Replacements in a minibinder against a Eubacteriales HAD family phosphatase

The starting design was a 63-residue minibinder with three helices and a C-terminal tail, set against a HAD family phosphatase from Eubacteriales.

Target sequence: MKYKAVIFDLDGTLLDSMKVWEQVDRDFLLRRGLPFTRDYTEAVSAMSFGEASRYTVERFRLSETPEELIREWSAMVSEEYAHRIALKPGARECLRFLRARGIALGVATALSKDLYGPSLRNNGIYGLFGAFASVTETVRGKGFPDVYLLCAERLGVSPGSCLVFEDVLPGLRGAKAAGMDAVGVYDAGSGLSEEDARSVADGYVRSLAEVTEPEFFNRFL

Starting design: DRRRRLRRRALRRAAPRARQNFPPDDPELQAFERALDAGDDRAALRYLRRLFRGQFRLLEPDD

Predicted complex (target, then binder):
Amino acid sequence: MKYKAVIFDLDGTLLDSMKVWEQVDRDFLLRRGLPFTRDYTEAVSAMSFGEASRYTVERFRLSETPEELIREWSAMVSEEYAHRIALKPGARECLRFLRARGIALGVATALSKDLYGPSLRNNGIYGLFGAFASVTETVRGKGFPDVYLLCAERLGVSPGSCLVFEDVLPGLRGAKAAGMDAVGVYDAGSGLSEEDARSVADGYVRSLAEVTEPEFFNRFL
Amino acid sequence: DRRRRLRRRALRRAAPRARQNFPPDDPELQAFERALDAGDDRAALRYLRRLFRGQFRLLEPDD
Repeated sequence: MKYKAVIFDLDGTLLDSMKVWEQVDRDFLLRRGLPFTRDYTEAVSAMSFGEASRYTVERFRLSETPEELIREWSAMVSEEYAHRIALKPGARECLRFLRARGIALGVATALSKDLYGPSLRNNGIYGLFGAFASVTETVRGKGFPDVYLLCAERLGVSPGSCLVFEDVLPGLRGAKAAGMDAVGVYDAGSGLSEEDARSVADGYVRSLAEVTEPEFFNRFL
Repeated sequence: DRRRRLRRRALRRAAPRARQNFPPDDPELQAFERALDAGDDRAALRYLRRLFRGQFRLLEPDD
């Protein structure tokens, strides 16, 4: 086989999770009878937890402290990952197909282990992976090769033997910088176009279900 | 106006974090920084969202 390993991103690639913060924000405000609006969403999109919590307290004149908001938001996000976020269509079938062909599986993610661990266990796929690497373990984020190289190292394979699936241009660039082949994955939340993906990466799929189809695996596998 | 000032401050504070996550020659990072320098907060926000896709809060909480 051409590749000894395949490395997957999580949010927007294996996990149908791109709406999680919109869901948390909506539920948080709705439970207080407060309006959920586009200008609120746009404002907090550039903010850290601390900044967003202070902004939200001030905007709605809440009696809660920013620390209380952060705790509530963190609990709500943890619940979403642990119990509600599902796999994207075709993801489980893709993983099983690759394992059946003797290809090692890895994860390269921006999520902390506290979030990805419960999510992958709830979806019944945690045990399929031979290695996990998170940007919480690297100095630099996914626009750099670091997390992909760490995953390959933990899998015990050379970067040149790896194929990466990612749903955003910076992740595709990071994988290519690691010396790996990369395939872009469509996600409604990320909006990655085929044209943009092919300008950086080696291929593009609208669904991971395509990995099991002859056109894909004859070309890449 | 106060909300606008808070948003602009948040965008400026996001710039060092974006540089930590993306190489200086990344086209989306460069576009973000140009928009920020031009004072075009809506464009800067749009490029920042493309870089992080609304998951910025998961990467680094404020001290």

The binder's first and third helices lay against target Ala46 and its neighbours, while the loop after the first helix and the start of the second met target Phe144, Pro170 and Arg173. The tail reached target Asp11, Met18 and Trp21. All structures and changes in binding described here were computed, and none was measured. Each mutant was compared with the working design, the best one up to that point.

The first mutant had glutamate in place of Arg2, which formed a salt bridge with target Glu58, and isoleucine in place of Pro23, which rested on target Gly143 and Phe144. It was a poorer predicted binder and was dropped. No reliable bound structure emerged, so a reversed charge and a loosened loop were only possible explanations.

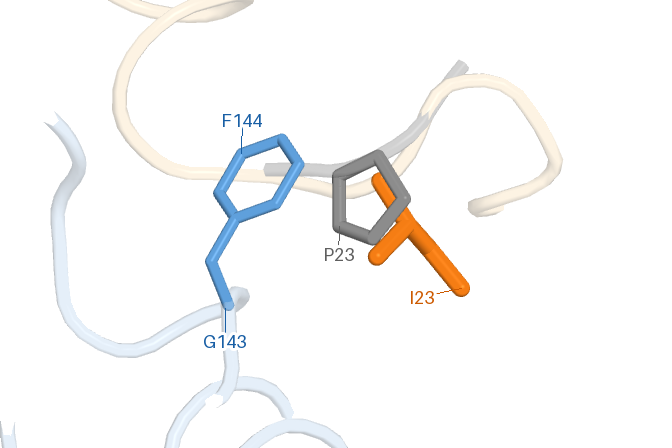
Isoleucine in place of Pro23 near target Gly143 and Phe144, with the old side chain gray, the new one orange and target residues blue. The close-ups each come from a single predicted structure, whose polar contacts are dashed; the discussion ignores those that don't recur across predictions.

The second mutant had isoleucine in place of Leu6, on the first helix against target Tyr55, and aspartate in place of Glu60, which grazed target Ser48 and Phe49 from the tail. The pair was predicted to be neutral and was not kept. Ile6 still met Tyr55, and Asp60 formed a backbone hydrogen bond with Phe49. Both replacements conserved side-chain character, probably explaining the indifference.

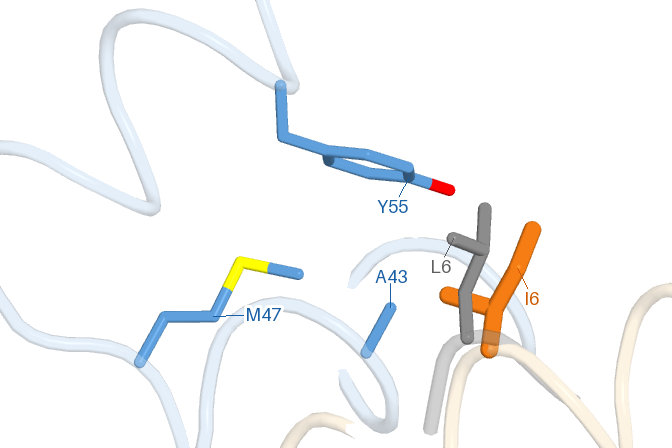
Isoleucine in place of Leu6 near target Ala43, Met47 and Tyr55, with the old binder overlaid on the new pose.

The third mutant had leucine in place of Phe22, glutamate in place of Arg42 and glycine in place of Arg53. Phe22 had touched target Gly143 and Pro170, Arg42 had paired with target Glu42, and Arg53 had paired with target Asp167 while lying against Met18 and Val168. Predicted affinity rose, and this became the working design. Leu22 retained Pro170, the binder's new Glu42 had no stable partner, and Gly53 only brushed the target. Elsewhere, binder Arg50 gained a salt bridge with target Asp196 and binder Glu28 reached target Leu169, while binder Gln20 lost its hydrogen bonds. Removing bulky side chains may have let the binder settle differently, but no replacement could be credited alone.

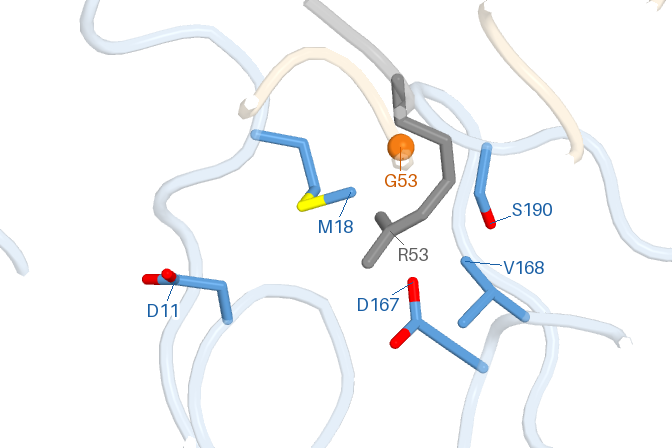
Glycine in place of Arg53 near target Met18, Asp167 and Val168.

The fourth mutant had tyrosine in place of Phe52, a third-helix residue without a stable target contact, and leucine in place of Gln55, a tail residue against target Asp11. It was predicted to bind more tightly, and both replacements were kept. Leu55 now touched target Met18 as well, Tyr52 grazed that methionine, and binder Leu59 reached target Ala110. Added nonpolar contact plausibly outweighed a lost salt bridge between binder Asp62 and target Arg54.

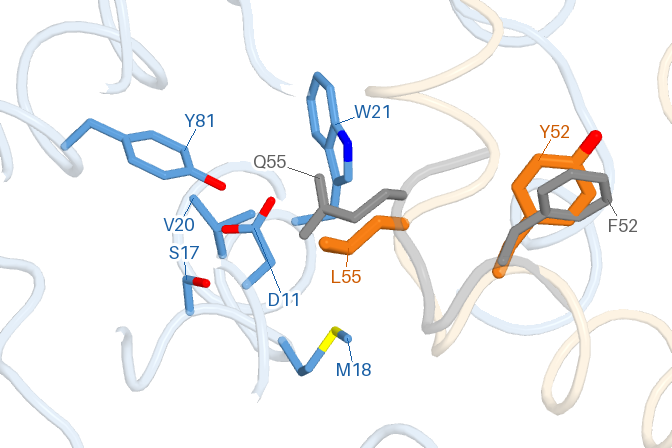
Leucine in place of Gln55 and tyrosine in place of Phe52 near target Asp11, Met18 and Trp21.

The fifth mutant had isoleucine in place of Arg3, by then paired with target Asp39, methionine in place of Phe56, which covered target Ala46 and Met47, and histidine in place of Arg57. That arginine had lain along target Trp21, Val44 and Phe49 and paired with Asp25. Predicted affinity fell sharply, and the working design stood. Ile3 met target Tyr55, Met56 shifted to target Ser45 and Ala46, and His57 hydrogen-bonded to the target backbone. These contacts apparently could not make up for the lost salt bridges and phenyl ring.

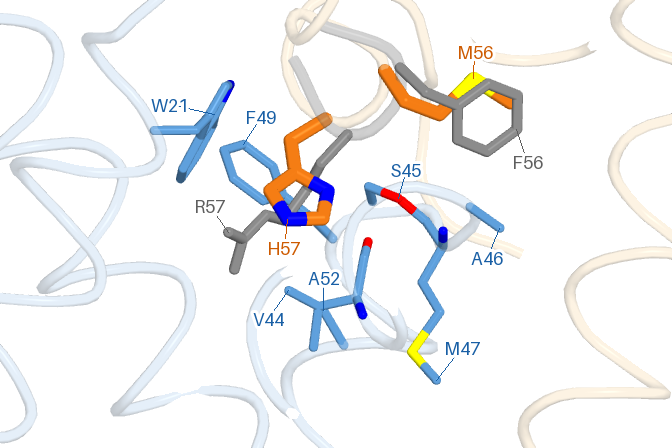
Histidine in place of Arg57 and methionine in place of Phe56 near target Trp21, Val44, Ala46 and Met47.

The sixth mutant had only asparagine in place of Asp41, a third-helix residue with no lasting target contact. The replacement was predicted to be neutral and was not adopted. Asn41 likewise found no partner, which may be why the charge mattered little, although binder Asp62 gained contacts with target Ser48 and Gly50.

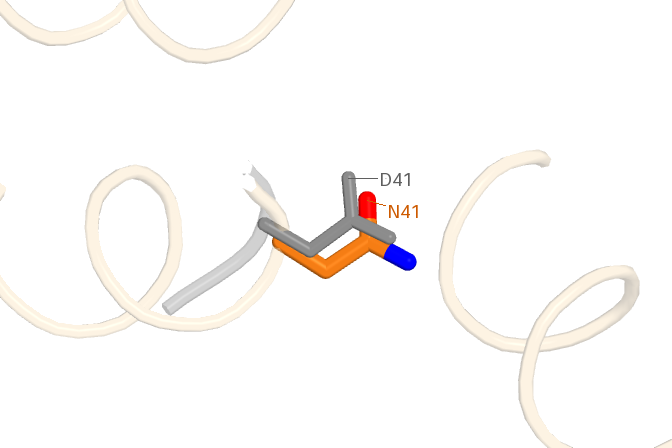
Asparagine in place of Asp41, with no target residue near enough to draw.

The seventh mutant altered the tail, with tryptophan in place of Phe56, isoleucine in place of Arg57 and tyrosine in place of Asp63. The first two had held the target patches around Ala46 and Trp21, respectively, and Asp63 had grazed target Arg54. The combination was predicted to be deleterious and was discarded. Trp56 hydrogen-bonded to the Ala46 backbone but gave up target Met47, and Tyr63 made no lasting contact. Ile57 still touched target Trp21 and Phe49 but could not pair with Asp25, a likely cost, and binder Leu58 and Leu59 lost target Tyr81 and Ala110.

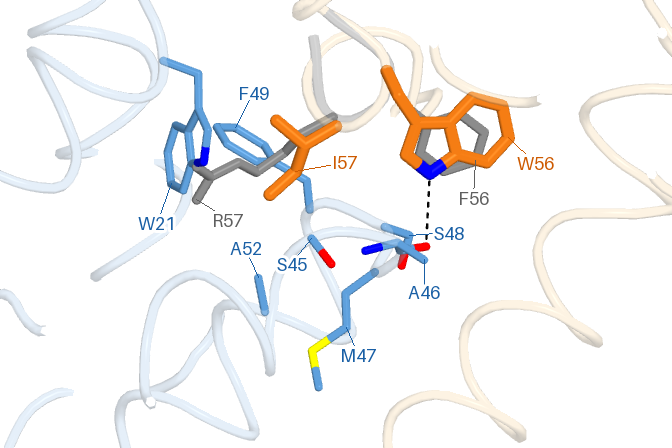
Isoleucine in place of Arg57 and tryptophan in place of Phe56 near target Trp21, Ala46 and Phe49.

The eighth mutant had methionine in place of Arg50, the partner of target Asp196, isoleucine in place of Leu55, which touched target Asp11 and Met18, and isoleucine in place of Arg57, the partner of target Asp25. It was a far poorer predicted binder and was rejected. It could not be placed on the target with confidence, perhaps because neither aspartate retained its arginine.

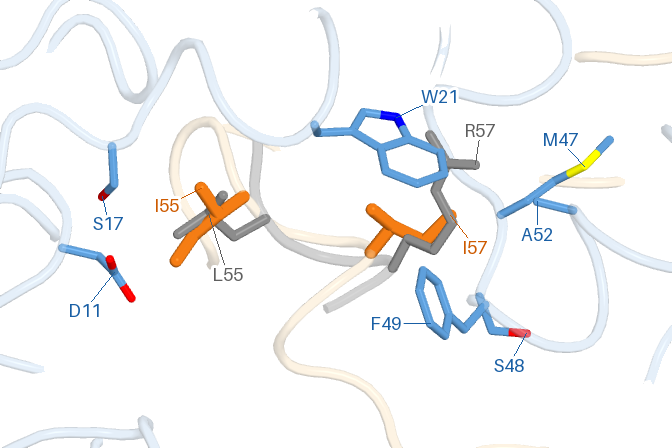
Isoleucine in place of both Arg57 and Leu55 near target Asp11, Trp21 and Phe49.

The ninth mutant had isoleucine in place of Arg17, which grazed target Ser48 and Glu51 from the first helix, and glutamine in place of Arg50, which paired with target Asp196. It was predicted to bind more weakly and was set aside. Both new residues touched the target only lightly, and the tail again lost target Tyr81 and Ala110. Removing positive charge near acidic target residues may have been responsible.

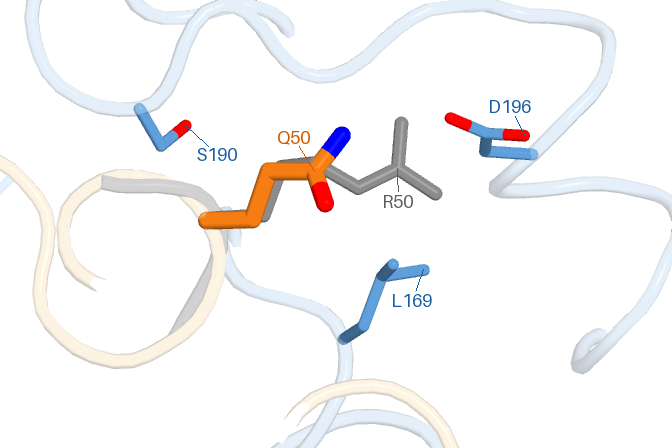
Glutamine in place of Arg50 near target Leu169, Ser190 and Asp196.

The tenth mutant had lysine in place of Leu6, against target Tyr55, tyrosine in place of Arg7, then paired with target Glu42, and aspartate in place of Glu60, beside target Ser48 and Phe49. Predicted affinity fell, leaving the working design unchanged. Lys6 kept Tyr55 and added a salt bridge with target Glu58, Tyr7 lay on target Glu42 and Ala43, and Asp60 remained peripheral. These contacts did not readily explain the decline.

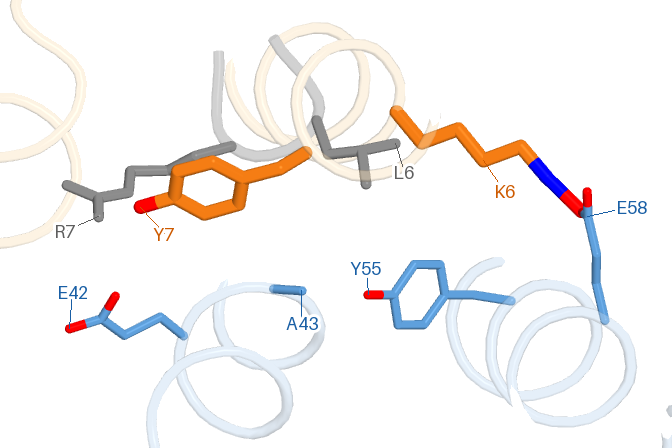
Tyrosine in place of Arg7 and lysine in place of Leu6 near target Glu42, Ala43, Tyr55 and Glu58.

The eleventh mutant had glutamate in place of Arg3 and leucine in place of Arg7, the respective partners of target Asp39 and Glu42, plus valine in place of Leu36, a second-helix residue with no stable target contact. It was a better predicted binder and became the working design. Glu3 hydrogen-bonded to target Tyr55 and paired with target Arg59, possibly offsetting repulsion from Asp39, while Leu7 brushed target Glu42, Ala43 and Ala46. Val36 stayed out of the interface. The old salt bridges thus seemed dispensable in this combination.

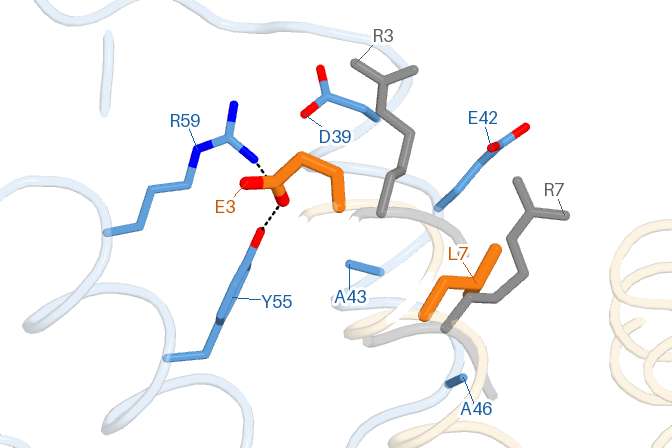
Glutamate in place of Arg3 and leucine in place of Arg7 near target Asp39, Glu42, Tyr55 and Arg59.

The twelfth mutant had proline in place of Leu22, a loop residue on target Pro170, and glutamate in place of Pro27, a second-helix residue on target Arg173. The pair was predicted to be strongly deleterious and was not kept. No dependable complex was obtained. Because proline restricts the backbone, adding one and removing another may have distorted this segment.

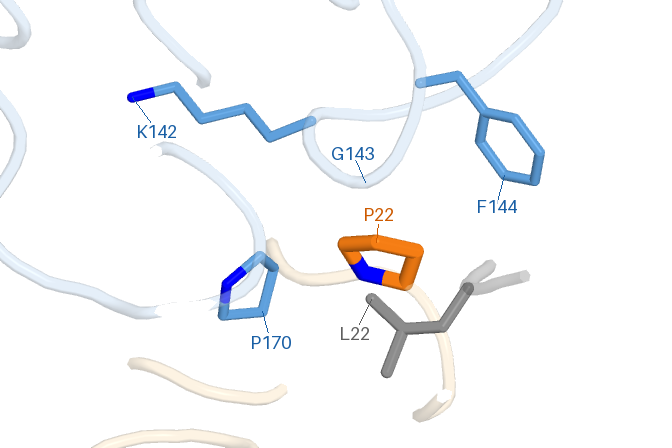
Proline in place of Leu22 near target Gly143, Phe144 and Pro170.

The thirteenth mutant had asparagine in place of Leu51, which met target Pro170 from the third helix, tryptophan in place of Phe56, on target Ala46 and Met47, and methionine in place of Leu58, on target Trp21 and Tyr81. It was predicted to bind much more weakly and was dropped. All three positions kept their partners, and Trp56 again hydrogen-bonded to Ala46, although binder Glu28 lost its salt bridge with target Arg173. The contacts hardly explained so large a fall, but polar asparagine or bulky tryptophan may have fitted these nonpolar surfaces poorly.

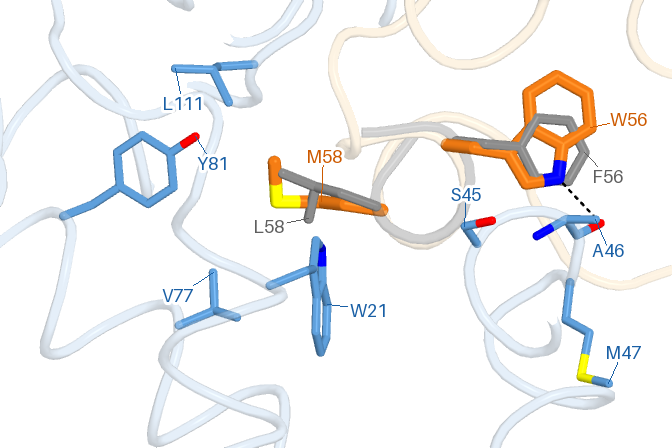
Methionine in place of Leu58 and tryptophan in place of Phe56 near target Trp21, Ala46, Met47 and Tyr81.

The fourteenth mutant had asparagine in place of Asp41, still without a target partner, and alanine in place of Glu60, which grazed target Ser48 and Phe49. The pair was predicted to be beneficial and was carried forward. Neither new residue engaged the target. Binder Leu7 settled on target Glu42 and binder Asp62 hydrogen-bonded to Ser48, while binder Glu3 lost its bonds to target Tyr55 and Arg59. The earlier neutrality of Asn41 pointed toward Ala60 or the combination, although the background had since changed.

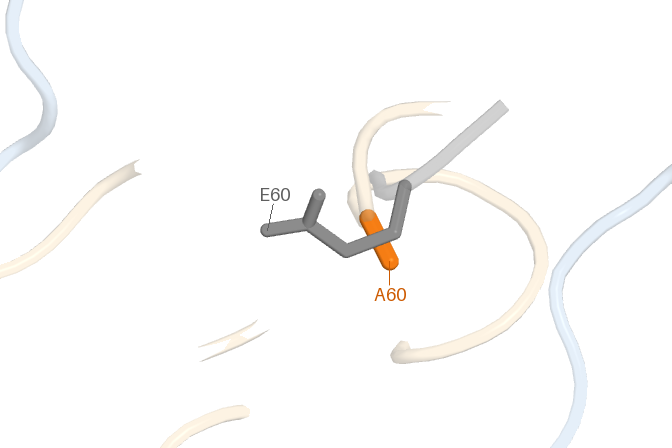
Alanine in place of Glu60, with no target residue near enough to draw.

The fifteenth mutant had glutamine in place of Asn21, which lightly touched target Gly141 and Phe144 from the end of the first helix. Predicted affinity rose, and the replacement was retained. Gln21, longer by one methylene group, made the same faint contacts, leaving the gain unexplained.

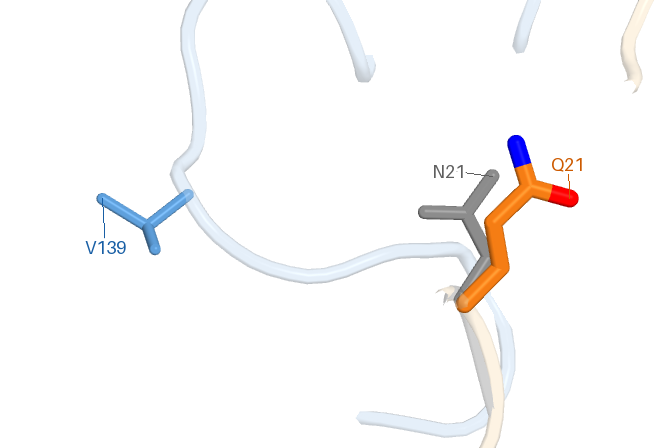
Glutamine in place of Asn21 near target Val139.

This last mutant was the best design overall, a far better predicted binder than the starting design, with a confidently modelled interface. It had acquired Glu3, Leu7, Gln21, Leu22, Val36, Asn41, Glu42, Tyr52, Gly53, Leu55 and Ala60.

Final design: DRERRLLRRALRRAAPRARQQLPPDDPELQAFERAVDAGDNEAALRYLRRLYGGLFRLLAPDD

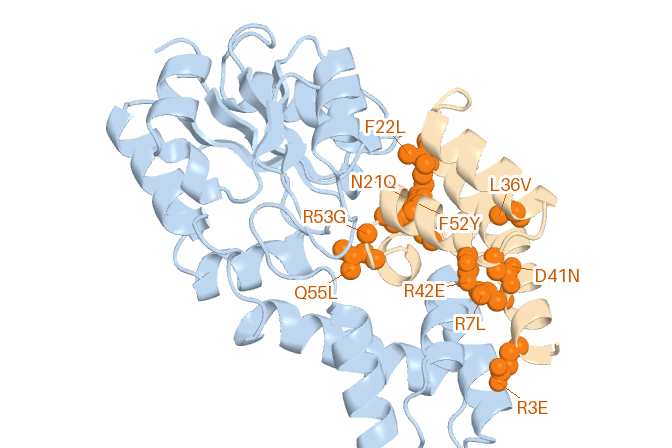
The final complex, with the target pale blue, the binder pale orange and side chains that differ from the start as orange spheres.

Overall, the predictions favored a largely hydrophobic stretch in the binder's tail, with Leu55 on target Met18, Phe56 on target Ala46 and Met47, Leu58 on target Trp21 and Tyr81, and Leu59 on target Ala110. Within it they favored Arg57, whose long side chain could lie along target Trp21 and Phe49 and pair with Asp25. The rest of the interface used aliphatic binder residues at positions 6, 7, 10, 11, 45 and 48 against the target surface from Glu42 to Tyr55, leucines at 22 and 51 on target Pro170, and prolines at 23 and 27. Complementary charges came from Arg13 and Arg17 facing target Glu51, and Asp26 and Glu28 facing target Arg173. Glutamine was preferred to asparagine at 21, and small residues at 53 and 60 accompanied predicted gains.

The predictions disfavored mutants that replaced binder Phe56, Arg57 or Arg50, moved or removed those prolines, or made Leu6 or Leu51 polar. Each of these replacements was tested only alongside others, so its individual cost remained an inference. A new hydrogen bond or salt bridge was not in itself a reliable sign of tighter predicted binding.